Interviewer: The target is a VapC9 PIN-like domain-containing protein from Archaea: METNWTWNNPVIVMQRVIVDACGWVAVIEAGINIDKALMETFGSKNLALVPKVLEELESLNDKKLMIPMLVSKSESFIPSNVDSKHTDDLLFALSIEKGWPVLTVDTQLKRRLSQANQPWIEVIGNSHLRFVD

The starting nanobody, numbered sequentially along its chain, is: QVQLVESGGGLVQAGGSLRLSCAASGFTLSNRTVGWYRQAPGKQRELVAAIMPYGFPVYADFVKGRFTISRGNAKNTVYLQMNSLSVEDTAVYYCATQSGLSLRESAFDYWGQGTQVTVSS

Designer: Every structure and binding effect here is computed, not measured, and reflects how a structure prediction model judges the interface.

Interviewer: How does the first variant, F56Q/S102Y, fare?

Designer: It underperforms the starting design in silico. The binder trades an aromatic ring for a polar amide in CDR2 and a small serine for a bulky tyrosine in CDR3. Neither design is placed reliably on the target, so contacts cannot explain the difference. The starting design stays.

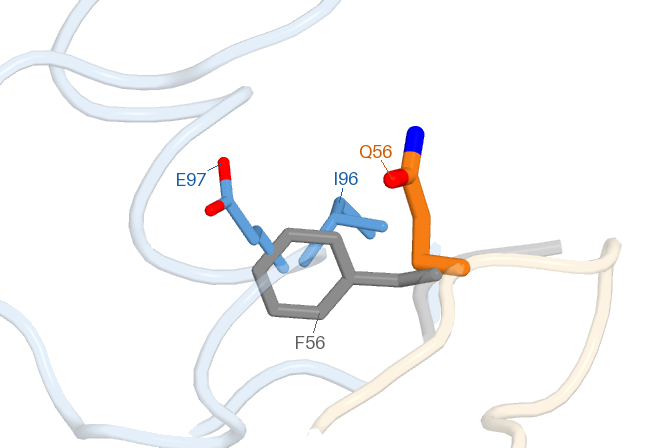
Close-up of F56Q near target Ile96 and Glu97, with the old binder laid onto the new pose, the old side chain in gray, the new one in orange and target residues in blue. The close-ups each come from a single predicted structure, whose polar contacts are dashed; a bond that most other predictions lack is treated as absent in the text.

Interviewer: What about R104D, in CDR3?

Designer: That mutation is expected to help greatly. The binder now takes a well-defined position, with its Asp104 resting against target Lys85 and forming a salt bridge to it. Arginine shares the lysine's positive charge, so the swap plausibly turns repulsion into attraction. This becomes the best design so far.

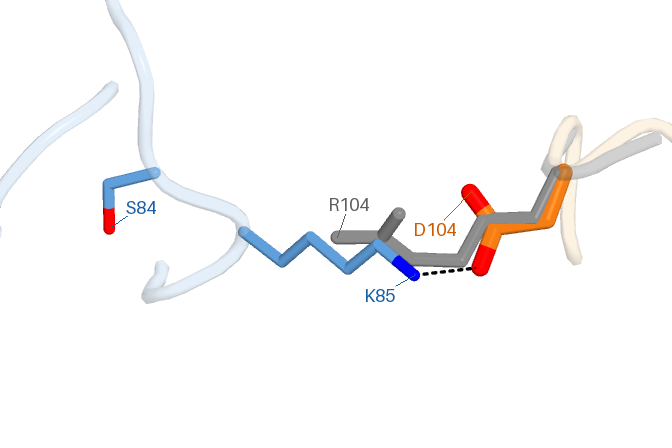
Close-up of R104D with target Ser84 and Lys85.

Interviewer: With Asp104 in place, what does P57S do?

Designer: It underperforms badly in silico, so proline stays. In CDR2, the binder's Pro57 makes a backbone hydrogen bond to target Ser76, whereas the serine variant has no dependable placement. Proline restricts backbone motion, and it may hold the loop in the shape that this bond needs.

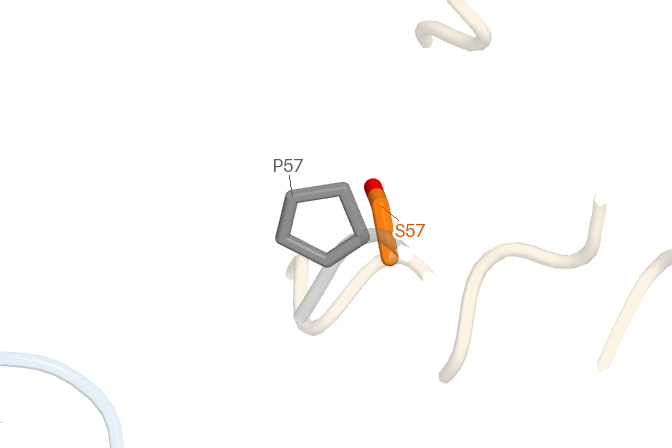
Close-up of P57S, with no target residue near enough to be drawn.

Interviewer: And F56Y, next door?

Designer: It is expected to hurt a great deal and is dropped. The binder's Phe56 nestles among target Leu49, Leu54, Val71, Glu75 and Ser76, but with tyrosine the model cannot settle on a binding mode. Tyrosine adds only a hydroxyl, which suggests that this largely hydrophobic pocket lacks either room or a hydrogen-bond partner for it.

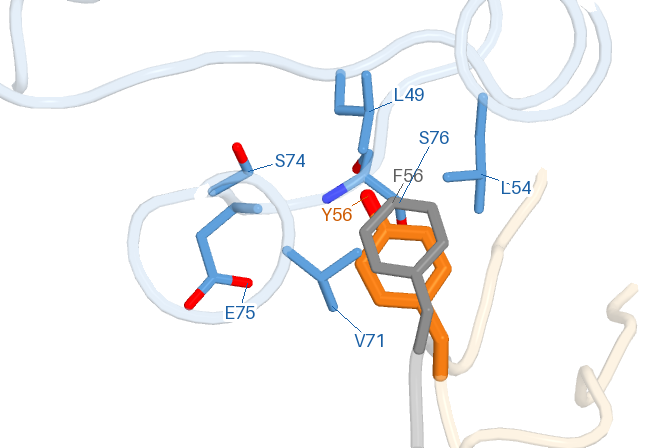
Close-up of F56Y with target Leu49, Leu54, Val71, Ser74, Glu75 and Ser76.

Interviewer: How does S102Y do on its own?

Designer: In silico it underperforms the best design so far by a wide margin, so serine remains. The binder's Ser102 only grazes target Glu55, and with tyrosine the whole arrangement becomes uncertain. The ring may be awkward to fit in this version of CDR3, though so faint a contact explains little.

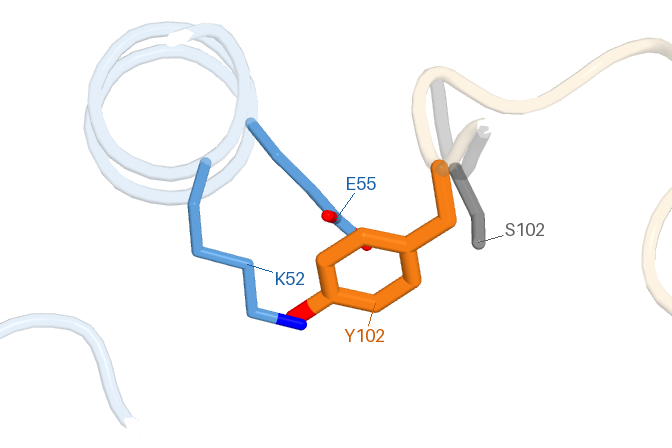
Close-up of S102Y with target Lys52 and Glu55, the variant laid onto the earlier design's pose.

Interviewer: What happens with V58Y/L101F?

Designer: The pair is expected to help, and both mutations carry forward. In CDR2, binder Val58 touches target Pro51 and Ile78, while Tyr58 lies against Ser76 and Ile78. In CDR3, Phe101 keeps the leucine's contacts with target Glu55 and Glu58 and also reaches Leu54. Elsewhere, binder Met52 loses target Leu54, and binder Phe56 picks up target Ser74. The larger rings probably cover the surface better, but this variant cannot divide the credit between them.

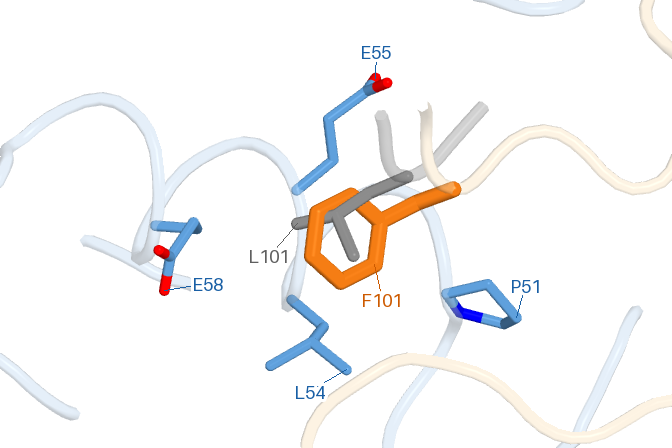
Close-up of L101F with target Pro51, Leu54, Glu55 and Glu58.

Interviewer: How does F56L/Y58S compare with that design?

Designer: It underperforms heavily in silico and is set aside. Binder Leu56 reaches the same target residues as the phenylalanine, but Ser58 keeps only target Ser76, letting go of Ile78. The backbone hydrogen bond from binder Pro57 to target Ser76 also disappears. Shrinking both side chains may loosen CDR2, although neither mutation can be blamed alone.

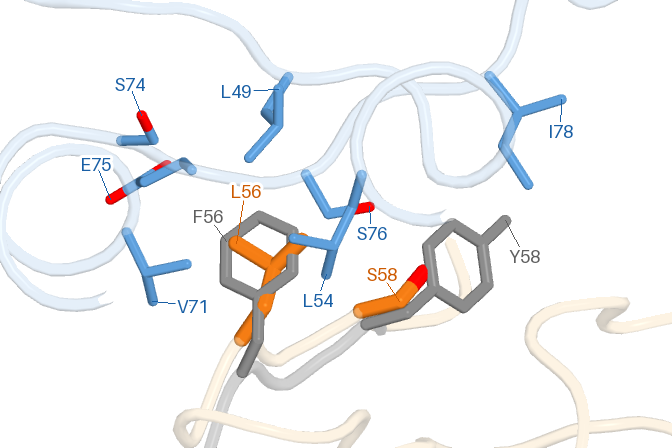
Close-up of F56L/Y58S with target Leu49, Leu54, Val71, Ser74, Glu75, Ser76 and Ile78.

Interviewer: Back in CDR3, what does S102D do?

Designer: This variant outperforms the best design so far in silico and replaces it. Where the binder's serine just brushes target Glu55, Asp102 forms a salt bridge with target Lys52, a likely source of the gain. Binder Tyr58 also picks up target Phe77. Framework Asp61 of the binder comes near target Glu97, a pairing of like charges whose cost seems to be outweighed.

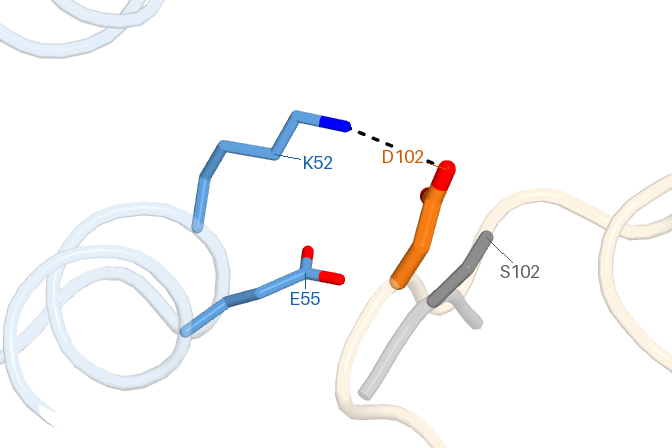
Close-up of S102D with target Lys52 and Glu55.

Interviewer: What if Y58V puts the original valine back?

Designer: That is expected to hurt substantially, so tyrosine stays. Binder Tyr58 spans target Ser76, Phe77 and Ile78, and valine gives up Phe77 while adding Pro51. The changes spread: binder Phe56 loses target Ser74, binder Leu103 loses target Ile78, and Asp102 no longer bridges to target Lys52. This single mutation shows that Tyr58 matters in the predictions, perhaps by seating both loops.

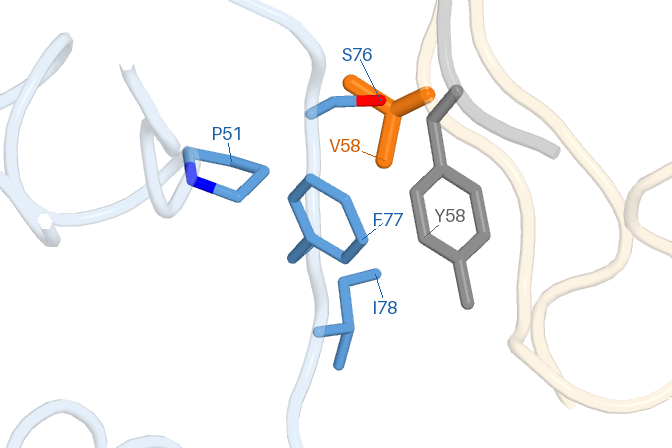
Close-up of Y58V with target Pro51, Ser76, Phe77 and Ile78.

Interviewer: And Y58N at the same position?

Designer: Asparagine also underperforms severely in silico and is not kept. The tyrosine's packing along target Ser76, Phe77 and Ile78 gives way to a complex with no trustworthy geometry. A short polar amide presumably cannot stand in for the ring's broad face.

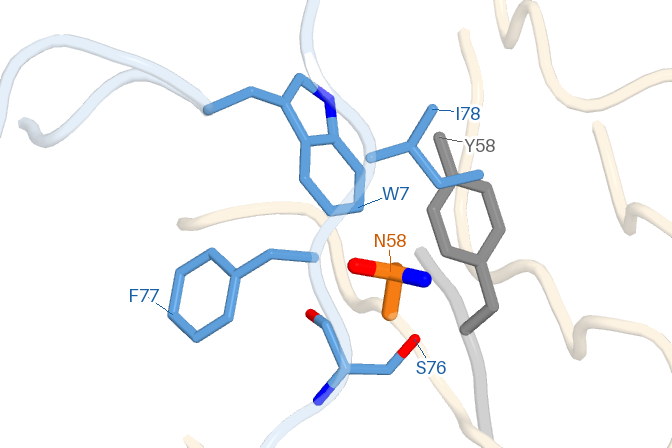
Close-up of Y58N with target Trp7, Ser76, Phe77 and Ile78.

Interviewer: What is the prediction for D102Y?

Designer: It is expected to hurt, so aspartate remains. Binder Tyr102 leans on target Lys85, but the salt bridge to Lys52 is gone. Binder Tyr58 loses target Phe77, and binder Asp61 moves away from target Glu97. Even with those like charges separated, a neutral ring seems a poorer partner for the nearby lysines than a carboxylate.

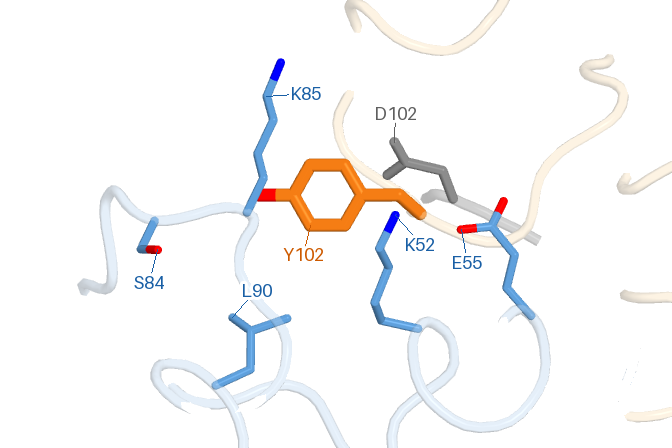
Close-up of D102Y with target Lys52, Glu55, Ser84, Lys85 and Leu90.

Interviewer: How about Y54M, in CDR2?

Designer: In silico it underperforms by a long way, and tyrosine is retained. Binder Tyr54 hydrogen-bonds to target Glu58 and presses against that residue, Ile67, Pro68 and Val71. Methionine, with neither ring nor hydroxyl, holds only Ile67 and Pro68. CDR3 changes too: Phe101 loses target Glu58, Asp102 switches its salt bridge from target Lys52 to Lys85, and Asp104 stops packing against Lys85. Tyrosine probably suits this spot because it serves both the hydrophobic patch and the acid beside it.

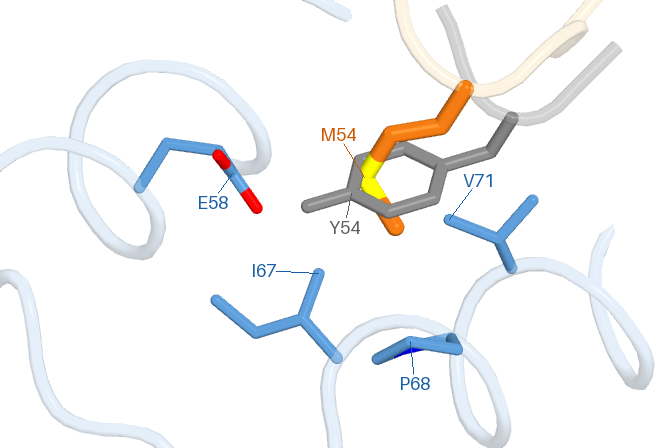
Close-up of Y54M with target Glu58, Ile67, Pro68 and Val71.

Interviewer: What does F56R do?

Designer: It is expected to hurt severely and is discarded. Binder Phe56 occupies the pocket lined by target Leu49, Leu54 and Val71, while the arginine variant finds no convincing place on the target. Burying a charge among nonpolar side chains is costly, which is the likely reason.

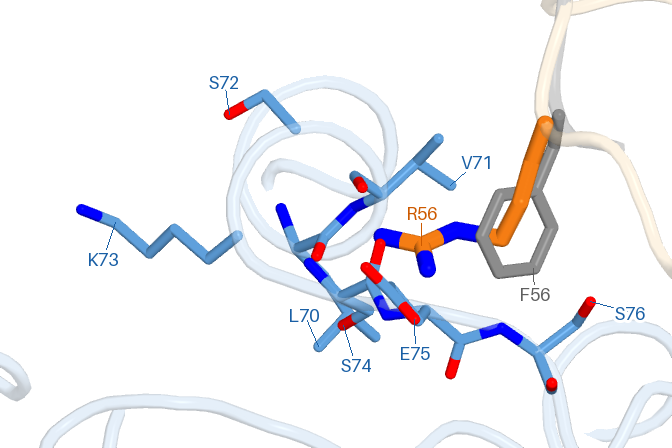
Close-up of F56R with target Leu70 through Ser76, the variant laid onto the earlier design's pose.

Interviewer: And the combination F56L/Y58V?

Designer: It underperforms in silico, leaving the best design so far unchanged. Binder Leu56 keeps target Leu49, Leu54, Val71 and Ser76 but loses Ser74 and Glu75. Of the tyrosine's partners, binder Val58 retains only Ile78. In CDR3, Asp102 loses its bridge to target Lys52, and Leu103 parts from target Ile78. The smaller side chains appear to cover less surface. Still, the setback is milder than for Y58V alone, which the contacts do not explain.

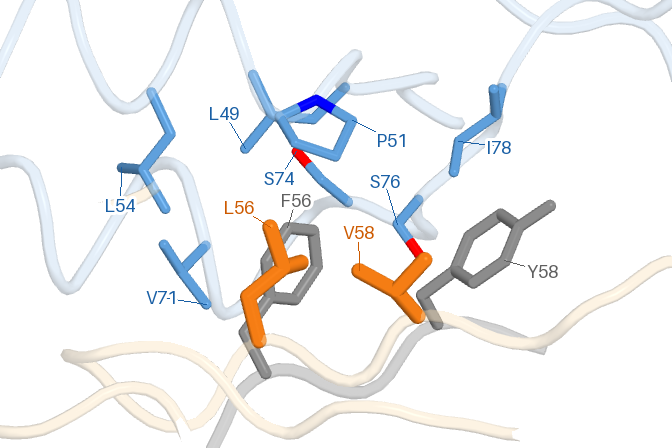
Close-up of F56L/Y58V with target Leu49, Pro51, Leu54, Val71, Ser74, Ser76 and Ile78.

Interviewer: What comes of Y58M/Y59L, both in CDR2?

Designer: Together they are expected to hurt, and neither is adopted. Binder Met58 preserves the contacts with target Ser76, Phe77 and Ile78. Binder Tyr59 only skims target Ser76, and Leu59 has no consistent partner. Farther off, binder Tyr54 loses its hydrogen bond to target Glu58 and its contact with Val71. That may outweigh a new salt bridge from binder Asp102 to target Lys85 and the separation of binder Asp61 from target Glu97. Either mutation could be responsible.

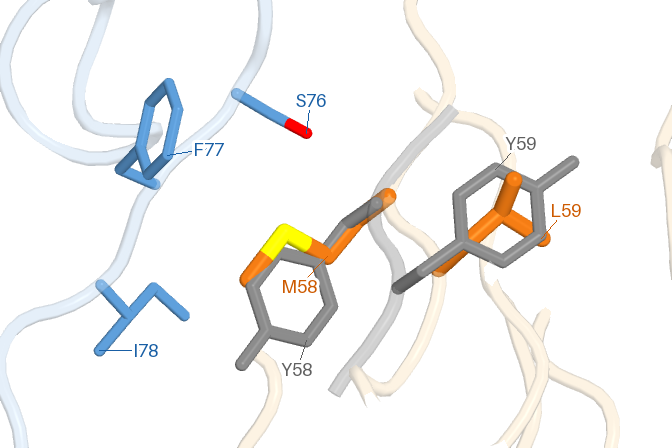
Close-up of Y58M/Y59L with target Ser76, Phe77 and Ile78.

Interviewer: How does F56Y/P57S fare in this background?

Designer: It underperforms sharply in silico and is dropped. Binder Phe56 fills the pocket at target Leu49, Leu54 and Val71, and Pro57 bonds through its backbone to target Ser76. With both replaced, the binder's position is unresolved. Each mutation is also strongly unfavorable alone in the earlier background, and the gains since then apparently cannot rescue the pair.

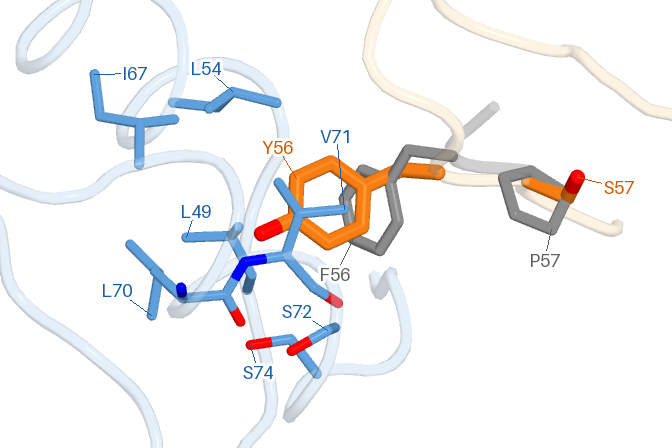
Close-up of F56Y/P57S with target residues including Leu49, Leu54, Val71 and Ser74, the variant laid onto the earlier design's pose.

Interviewer: What about Y54W?

Designer: Tryptophan is expected to hurt greatly, so the binder keeps Tyr54. The tyrosine bonds to target Glu58 and lies against Ile67, Pro68 and Val71, whereas this variant yields no reliable complex. Tryptophan is bulkier and, like methionine, lacks the hydroxyl, so the site seems to call for tyrosine's particular shape and polar tip.

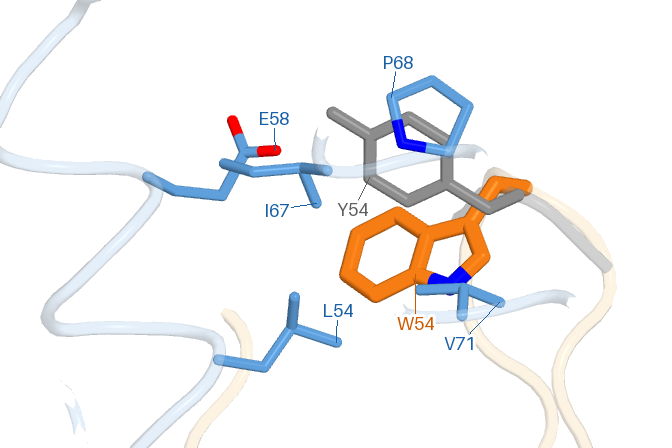
Close-up of Y54W with target Leu54, Glu58, Ile67, Pro68 and Val71, the variant laid onto the earlier design's pose.

Interviewer: Which design ranks highest overall?

Designer: The one carrying V58Y/L101F/S102D/R104D, which far outperforms the starting design in silico and has a confidently predicted interface. Its sequence is: QVQLVESGGGLVQAGGSLRLSCAASGFTLSNRTVGWYRQAPGKQRELVAAIMPYGFPYYADFVKGRFTISRGNAKNTVYLQMNSLSVEDTAVYYCATQSGFDLDESAFDYWGQGTQVTVSS

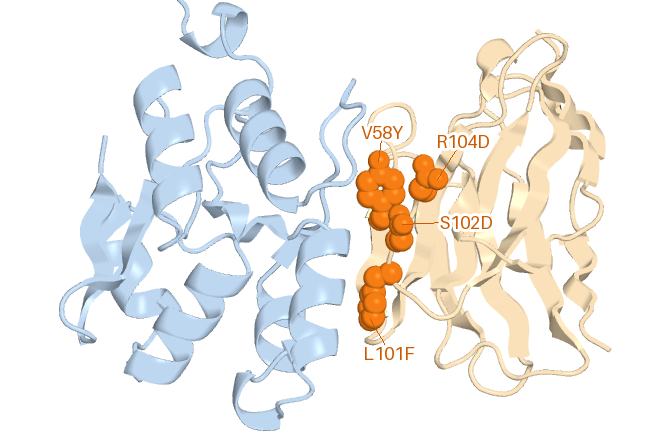
The whole final complex, with the target in pale blue, the binder in pale orange and the side chains of V58Y/L101F/S102D/R104D as orange spheres.

Interviewer: So what does this target want from a binder?

Designer: The predictions favor an aromatic CDR2 and an acidic CDR3. In CDR2, that means Tyr54 to bond with target Glu58 and cover Ile67, Pro68 and Val71, and Phe56 for the target's pocket at Leu49, Leu54 and Val71. Binder Pro57 supplies the backbone bond to target Ser76, and binder Tyr58 lies along target Ser76 to Ile78.

In CDR3, they favor Asp102 and Asp104, facing target Lys52 and Lys85 respectively. Binder Phe101 fits against target Leu54, Glu55 and Glu58, though its own contribution is never isolated. Binder Met52 and Leu103 add packing at target Pro51, and framework Lys64 pairs with target Glu75, but no variant tests them.

The predictions argue against arginine at binder position 104, tyrosine at 102, serine at 57, a hydroxyl or positive charge at 56, small side chains at 58, and methionine or tryptophan at 54. Even exchanging one aromatic residue for another at 54 or 56 is expected to hurt badly.